The site on the antitoxin SocA-like Panacea domain-containing protein from Gammaproteobacteria posed a problem of mixed chemistry. Aromatic and aliphatic side chains lay among glutamates, lysines and the polar backbone of neighbouring loops, so a binder had to cover greasy surface while accommodating the polar groups beside it.

Target sequence: MKTPALKKLQQIIAHCIAYGAMKDGKITKTKLAKLVYLIDFAKFYKFLVHKTGFEYKKLPYGPVTVEFFSVLEYMVAHGLILEEQKGIARLFSLIEEPEGTLLSTQEIELIREVAQKWCQHNTESIVDFTHEQLPWRISRDNEVIPYELITQEEPEQVY

Starting minibinder, 78 residues: GKATEKEKKEAREIIAVLDPILSSLEDAHERADAIEVEAKEDGNKKLAKQASDAMDAIRKSFRATSAIKWANLQIVRQ

Predicted starting complex, target first:
Amino acid sequence: MKTPALKKLQQIIAHCIAYGAMKDGKITKTKLAKLVYLIDFAKFYKFLVHKTGFEYKKLPYGPVTVEFFSVLEYMVAHGLILEEQKGIARLFSLIEEPEGTLLSTQEIELIREVAQKWCQHNTESIVDFTHEQLPWRISRDNEVIPYELITQEEPEQVY
Amino acid sequence: GKATEKEKKEAREIIAVLDPILSSLEDAHERADAIEVEAKEDGNKKLAKQASDAMDAIRKSFRATSAIKWANLQIVRQ
């Protein structure tokens, strides 16, 4: 069975697709991963939610948590979202409205704000943004990115 | 400036002191949040406001404390 934290991540991913997809309803895997990262770090910035957050590693394609990939695969395998390939890109879209039973009103509003800000931007833009943030810049390659350094960003540089 | 090994050791010791303080501030924020939620459910507007103000103060303290940690982390990485 999935843990409560993984179920919550599943709901976050679904809301990121709902709010962050392009006009065709589709979003790349990489952009989706970066939205999830920005949301978790913004949650820490606003609410100091540290104990339940996932760990993110500094990898060549930007910050990512290993749980993101396993949950995304689970959602595709169980028909919760659609995956398709367009050239070299893998695209994801919703089948149904996202379930939000494990998300507070504040969390849903934060997800919407972050995802909608980036919905019209390409994948490279959001990746570049994450690489300019202090938590990314101070971290060593392949190591965990510390949440607390997001508190040193100005509000407009958080997401 | 290039930091000496003595300066790096002192910086690591400062970080070690700050980490439990940062953890305590996170716990305090969580507890104040729970107080605010309960106060709103009970219609206790004064208590809800006090809890909200406490959370603001805790976030400011966290930001200030983590700035000290950040400064020392920069020394360690020289």

All structures and effects described here came from computation, not from experiment.

Two binder helices formed the starting interface. On helix 1, Glu26, Asp27 and His29 met the target between Phe44 and Lys51. On helix 2, Arg59 lay against target Leu48, Phe62 bridged that region to target Glu148 and Thr151, and Arg63, Ser66, Lys69, Trp70 and Arg77 engaged the target between Ile138 and Glu154. Each round made swaps in the working design, the best so far, and was judged against it.

## Round 1: Glu26Asp/Arg59Met

Following Glu26Asp/Arg59Met, the binder was predicted to bind less tightly. Glu26 had rested against target Phe44 and His50, hydrogen bonding to the latter, while Arg59 had touched target Leu48. The variant could not be placed reliably. A shorter acid or the missing guanidinium could each have been responsible, and neither swap was kept.

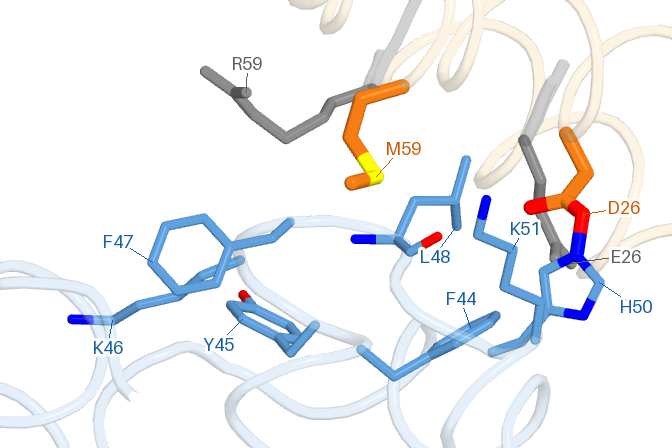
Glu26Asp/Arg59Met near target Phe44, Leu48 and His50, with old side chains gray, new ones orange and target residues blue. These views use one predicted model apiece and draw its polar contacts as dashes; the text goes by what most predictions agree on, which may be fewer bonds.

## Round 2: His29Phe

The His29Phe form was predicted to grip the target about as tightly. His29 had lain against target Phe47 and Leu48 and hydrogen bonded to the Phe47 backbone. A phenyl ring cannot make that bond, and it met target Ile138 instead, in a different binding pose. That said little about the original contact, and the working design stayed as it was.

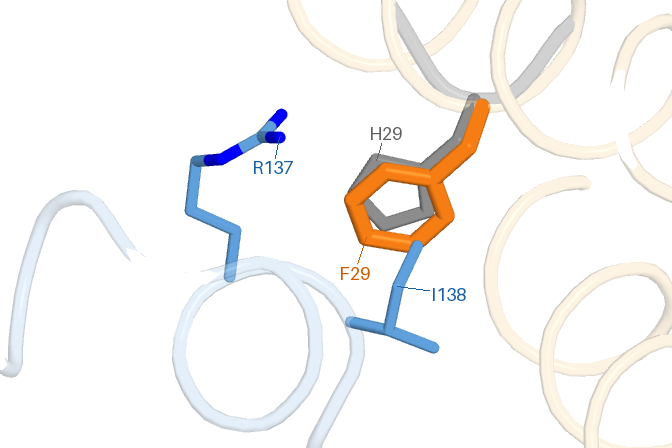
His29Phe with target Arg137 and Ile138.

## Round 3: Ser66Glu

Versus the working design, Ser66Glu bound better in the model and was carried forward. Serine had hydrogen bonded to target Thr151 and Gln152, whereas glutamate lay along target Glu148, Leu149 and Gln152. An acid beside an acid is hardly ideal, so the benefit probably came from the longer side chain's packing.

Elsewhere, binder Glu30 gained a salt bridge to target Lys51, and binder Lys69 lost its bridge to target Glu148. Binder Glu26 came close to that same acid and stopped packing against target His50.

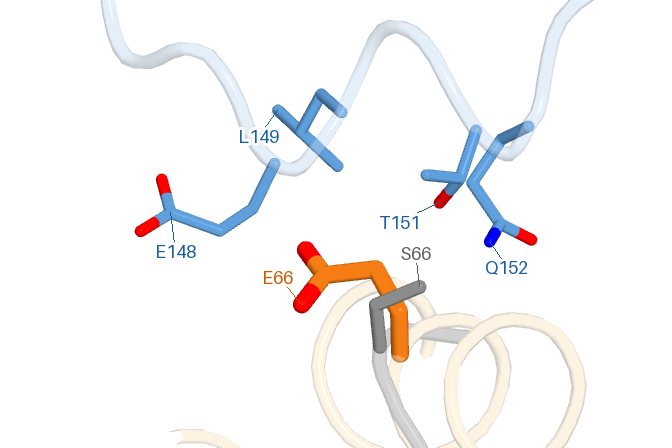
Ser66Glu with target Glu148, Leu149, Thr151 and Gln152.

## Round 4: Glu30Met

In predicted binding, the Glu30Met variant was impaired, and it was dropped. The helix 1 glutamate had paired with target Lys51, but methionine found no lasting partner. Losing the charge pair with no packing in return was the likely cost.

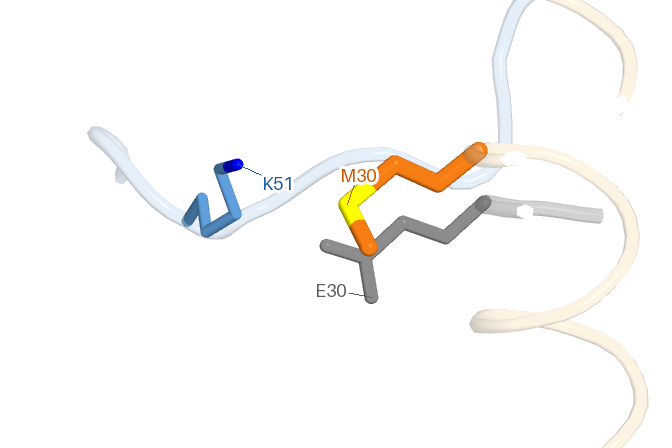
Glu30Met with target Lys51.

## Round 5: Phe62Lys/Ala67Met

The modelled interaction of Phe62Lys/Ala67Met lost a great deal of strength, and both swaps were discarded. Phe62 had nestled among target Phe44, Leu48, Glu148 and Thr151, while Ala67 only grazed target Gln152. No dependable pose emerged. Putting a charge into the ring's partly hydrophobic seat was the obvious suspect, although extra bulk at position 67 could also have hurt.

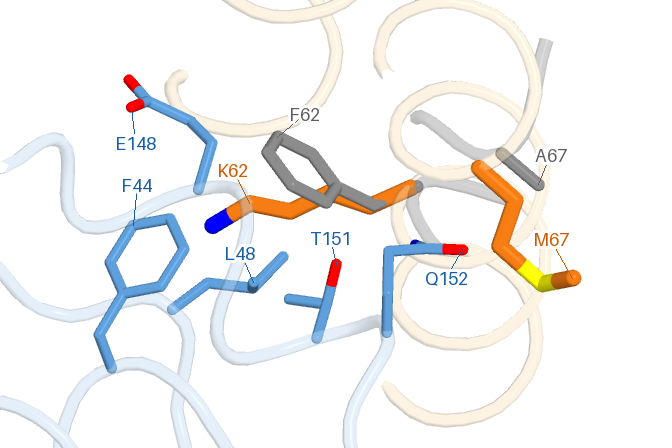
Phe62Lys/Ala67Met with target Phe44, Leu48, Glu148, Thr151 and Gln152.

## Round 6: Glu26Gln

Glu26Gln was computed to be strongly affinity-enhancing and joined the working design. Glutamate had touched target Phe44 and hydrogen bonded to His50, but sat near the target's Glu148. Glutamine packed against target Leu48 and His50 and hydrogen bonded to the backbone of Leu48 and Val49. An amide has nearly the same shape as the acid, carries no charge and can donate hydrogen bonds, so it plausibly both relieved repulsion and suited this loop.

Binder Arg77 also gained packing and a backbone hydrogen bond with target Arg140. The improvement came despite binder Glu30 losing its salt bridge and binder Glu66 losing touch with target Leu149 and Gln152.

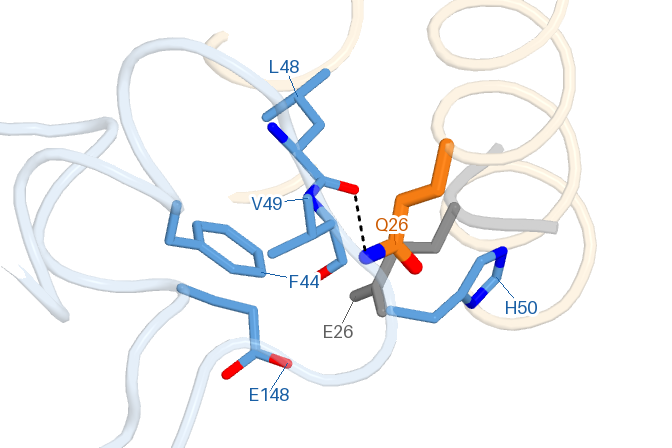
Glu26Gln with target Phe44, Leu48, Val49, His50 and Glu148.

## Round 7: Arg59Asp

After Arg59Asp, the binder was expected to bind far less tightly, and the swap was rejected. By now Arg59 lay against target Lys46 and Leu48 and hydrogen bonded to the Lys46 backbone. The variant had no trustworthy placement. Aspartate is short and has no donor for a backbone carbonyl, so it presumably could supply neither contact.

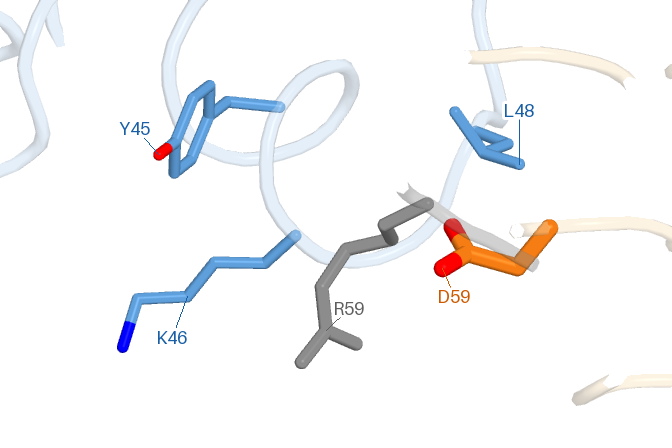
Arg59Asp with target Tyr45, Lys46 and Leu48.

## Round 8: Gln26Phe/Arg59Ser

The Gln26Phe/Arg59Ser form gripped far less tightly in the prediction and was set aside. It removed the side chains that bonded to the target backbone at Leu48 and Val49 and at Lys46, and no convincing complex formed. Either loss might have sufficed, but the pair could not separate them.

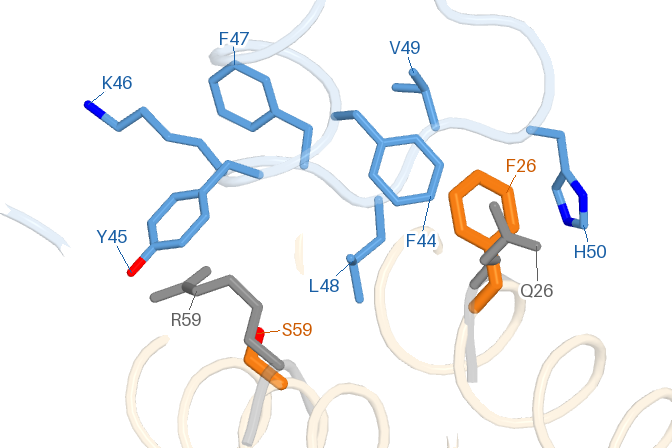
Gln26Phe/Arg59Ser with the target stretch from Phe44 to His50.

## Round 9: Asp27Thr

Compared with the working design, Asp27Thr was predicted to bind worse, so aspartate stayed. Asp27, originally paired with target Lys51, was at this stage hydrogen bonded to target His50. Threonine held no consistent contact, suggesting that its short, branched side chain could not stand in for the carboxylate.

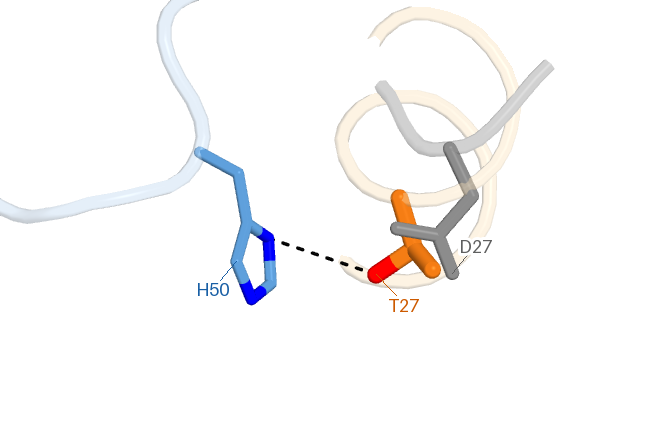
Asp27Thr with target His50.

## Round 10: Glu66Tyr

In modelled binding, the Glu66Tyr variant was improved, and it became the working design. Glutamate had been left touching only target Glu148, whereas tyrosine covered both that residue and target Leu149. The ring probably offered the leucine a broader nonpolar face while removing a negative charge from an acidic neighbourhood.

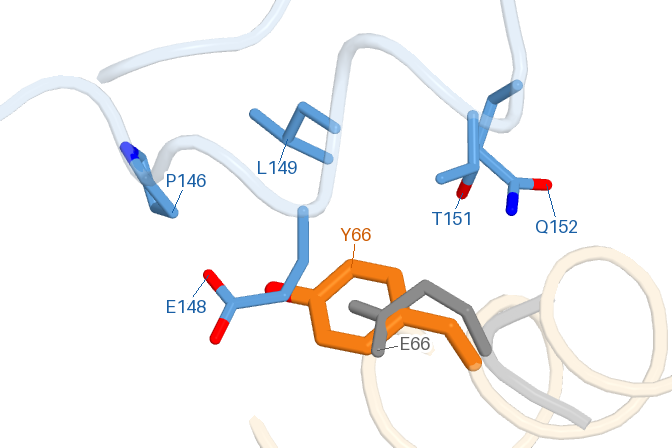
Glu66Tyr with target Pro146, Glu148, Leu149, Thr151 and Gln152.

## Round 11: His29Met/Asp33Asn

The computed interaction of His29Met/Asp33Asn gained strength, and both helix 1 swaps were kept. Methionine gave up histidine's hydrogen bonds to the backbone of target Lys46 and Phe47 but still lay against Phe47 and Leu48. Asn33 retained aspartate's hydrogen bond to target Gln106 and added contact with target Phe47.

Binder Met55 also reached that ring, while binder Arg59 left target Leu48 for Tyr45, packing there and bonding to its backbone. Fuller enclosure of target Phe47 may explain the gain, though neither swap could be credited alone.

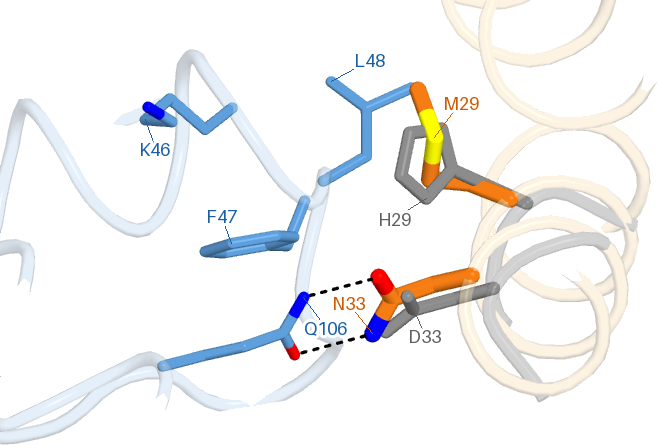
His29Met/Asp33Asn with target Lys46, Phe47, Leu48 and Gln106.

## Round 12: Arg59Ile/Phe62His

Arg59Ile/Phe62His was predicted to be severely affinity-reducing and went no further. Isoleucine could not reproduce arginine's bonds to the backbone of target Tyr45 and Lys46, and histidine offered a smaller, more polar ring where Phe62 had met target Phe44 and Leu48. With two swaps and an uncertain pose, the blame could not be divided.

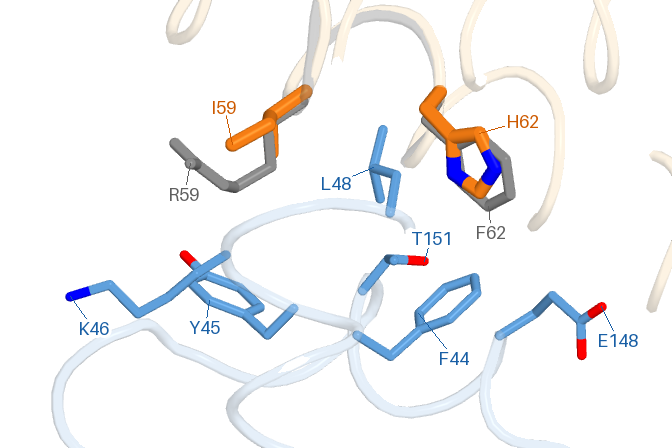
Arg59Ile/Phe62His with target Phe44, Tyr45, Lys46, Leu48, Glu148 and Thr151.

## Round 13: Gln26Trp

With Gln26Trp, the binder was predicted to bind much less tightly, and glutamine remained. Its amide had bonded to the backbone of target Leu48 and Val49, whereas the tryptophan variant settled into no clear position. The indole was probably too bulky to approach the loop in the same way.

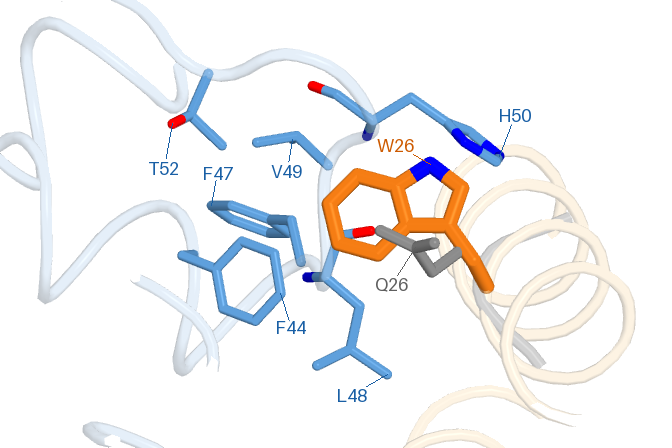
Gln26Trp with target Phe44, Leu48, Val49 and His50.

## Round 14: Arg59Phe

The Arg59Phe form had a far weaker modelled grip and was not retained. Arginine's contacts with target Tyr45 and Lys46 disappeared, and the binder adopted another pose, with the new ring against target Pro146 and Leu149. Hydrophobic contact there apparently did not compensate for the lost arrangement.

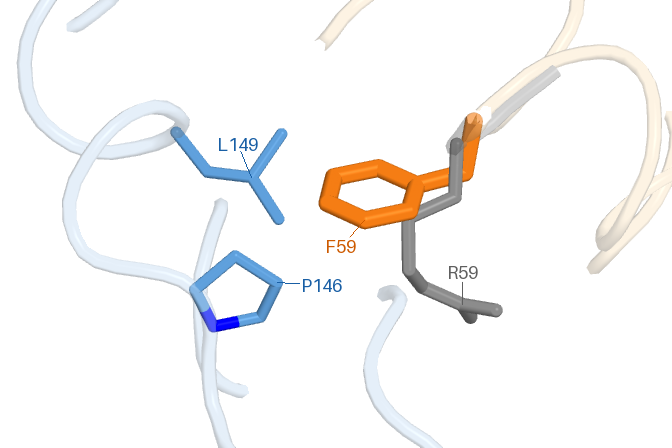
Arg59Phe with target Pro146 and Leu149.

## Round 15: Arg59Trp

Against the working design, Arg59Trp was computed to bind far worse, so arginine stayed. No reliable pose was found. Tryptophan is large and has a hydrogen bond donor, but its rigid ring presumably could not reach the backbone of target Tyr45 and Lys46 as the flexible arginine had.

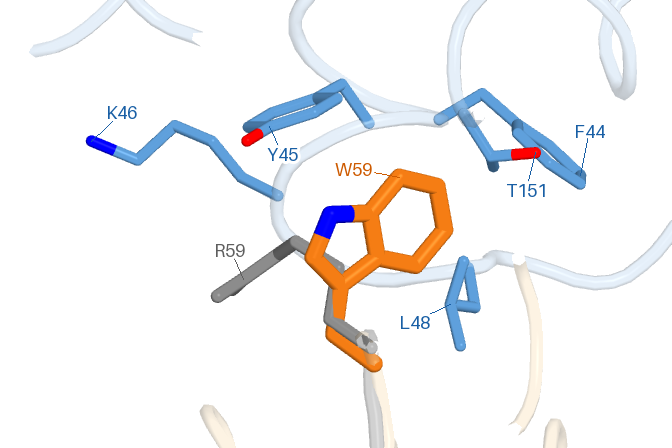
Arg59Trp with target Phe44, Tyr45, Lys46, Leu48 and Thr151.

## Round 16: Gln26Glu

Predicted binding of the Gln26Glu variant was greatly impaired, and the reversion was dropped. Glutamate lost the bonds to the backbone of target Leu48 and Val49 and merely brushed Leu48. The pose shifted, breaking the hydrogen bond from binder Asp27 to target His50 and the packing of binder Arg59 against target Lys46. As in round 6, the amide seemed to matter more than the shared shape.

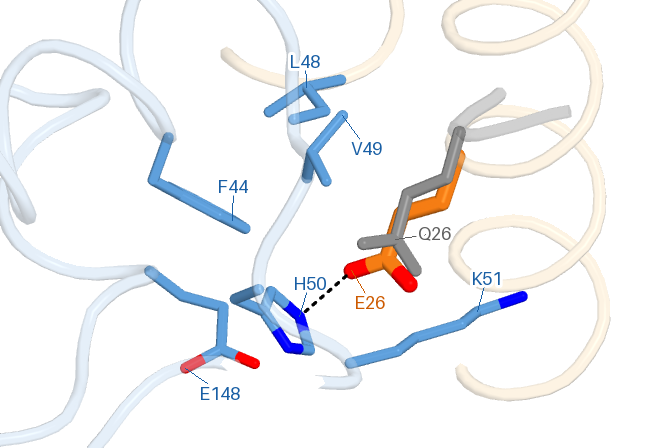
Gln26Glu with target Leu48, Val49, His50 and Glu148.

## What the target wanted

The best design was that of round 11, carrying Glu26Gln/His29Met/Asp33Asn/Ser66Tyr relative to the start, and it was predicted to bind far better than the starting binder.

Final sequence: GKATEKEKKEAREIIAVLDPILSSLQDAMERANAIEVEAKEDGNKKLAKQASDAMDAIRKSFRATYAIKWANLQIVRQ

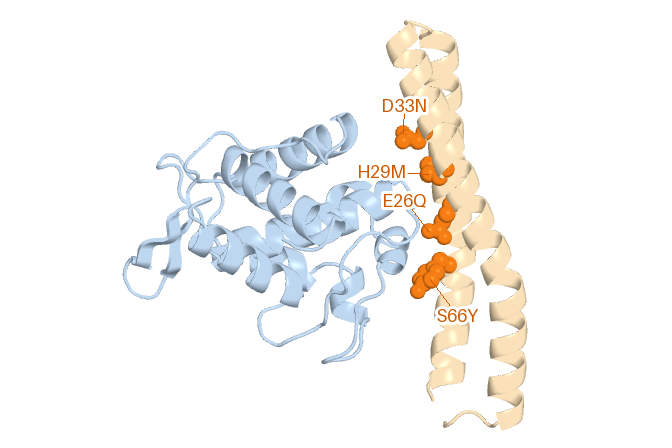
The final complex, with the target pale blue, the binder pale orange and side chains that differ from the start as orange spheres.

The predictions favored flexible hydrogen bond donors facing the target backbone, most clearly binder Gln26 at target Leu48 and Val49, and binder Arg59 at target Tyr45 and Lys46. They preferred aspartate to threonine at binder position 27, beside target His50, and tyrosine to glutamate or serine at position 66, over target Glu148 and Leu149. Nonpolar Met29 and neutral Asn33 were favored as a pair around target Phe47.

Binder Phe62 bridged the site's two halves and appeared to suit a nonpolar ring, though it was never swapped alone. Binder Arg63, bonded to the target backbone and Glu154, and binder Trp70, against target Ile138 and Leu149, also carried the interface but went untested.

The predictions argued against an acid or a bulky aromatic at binder position 26, against every replacement tried for Arg59, and against giving up a polar contact for a side chain that touched nothing in return.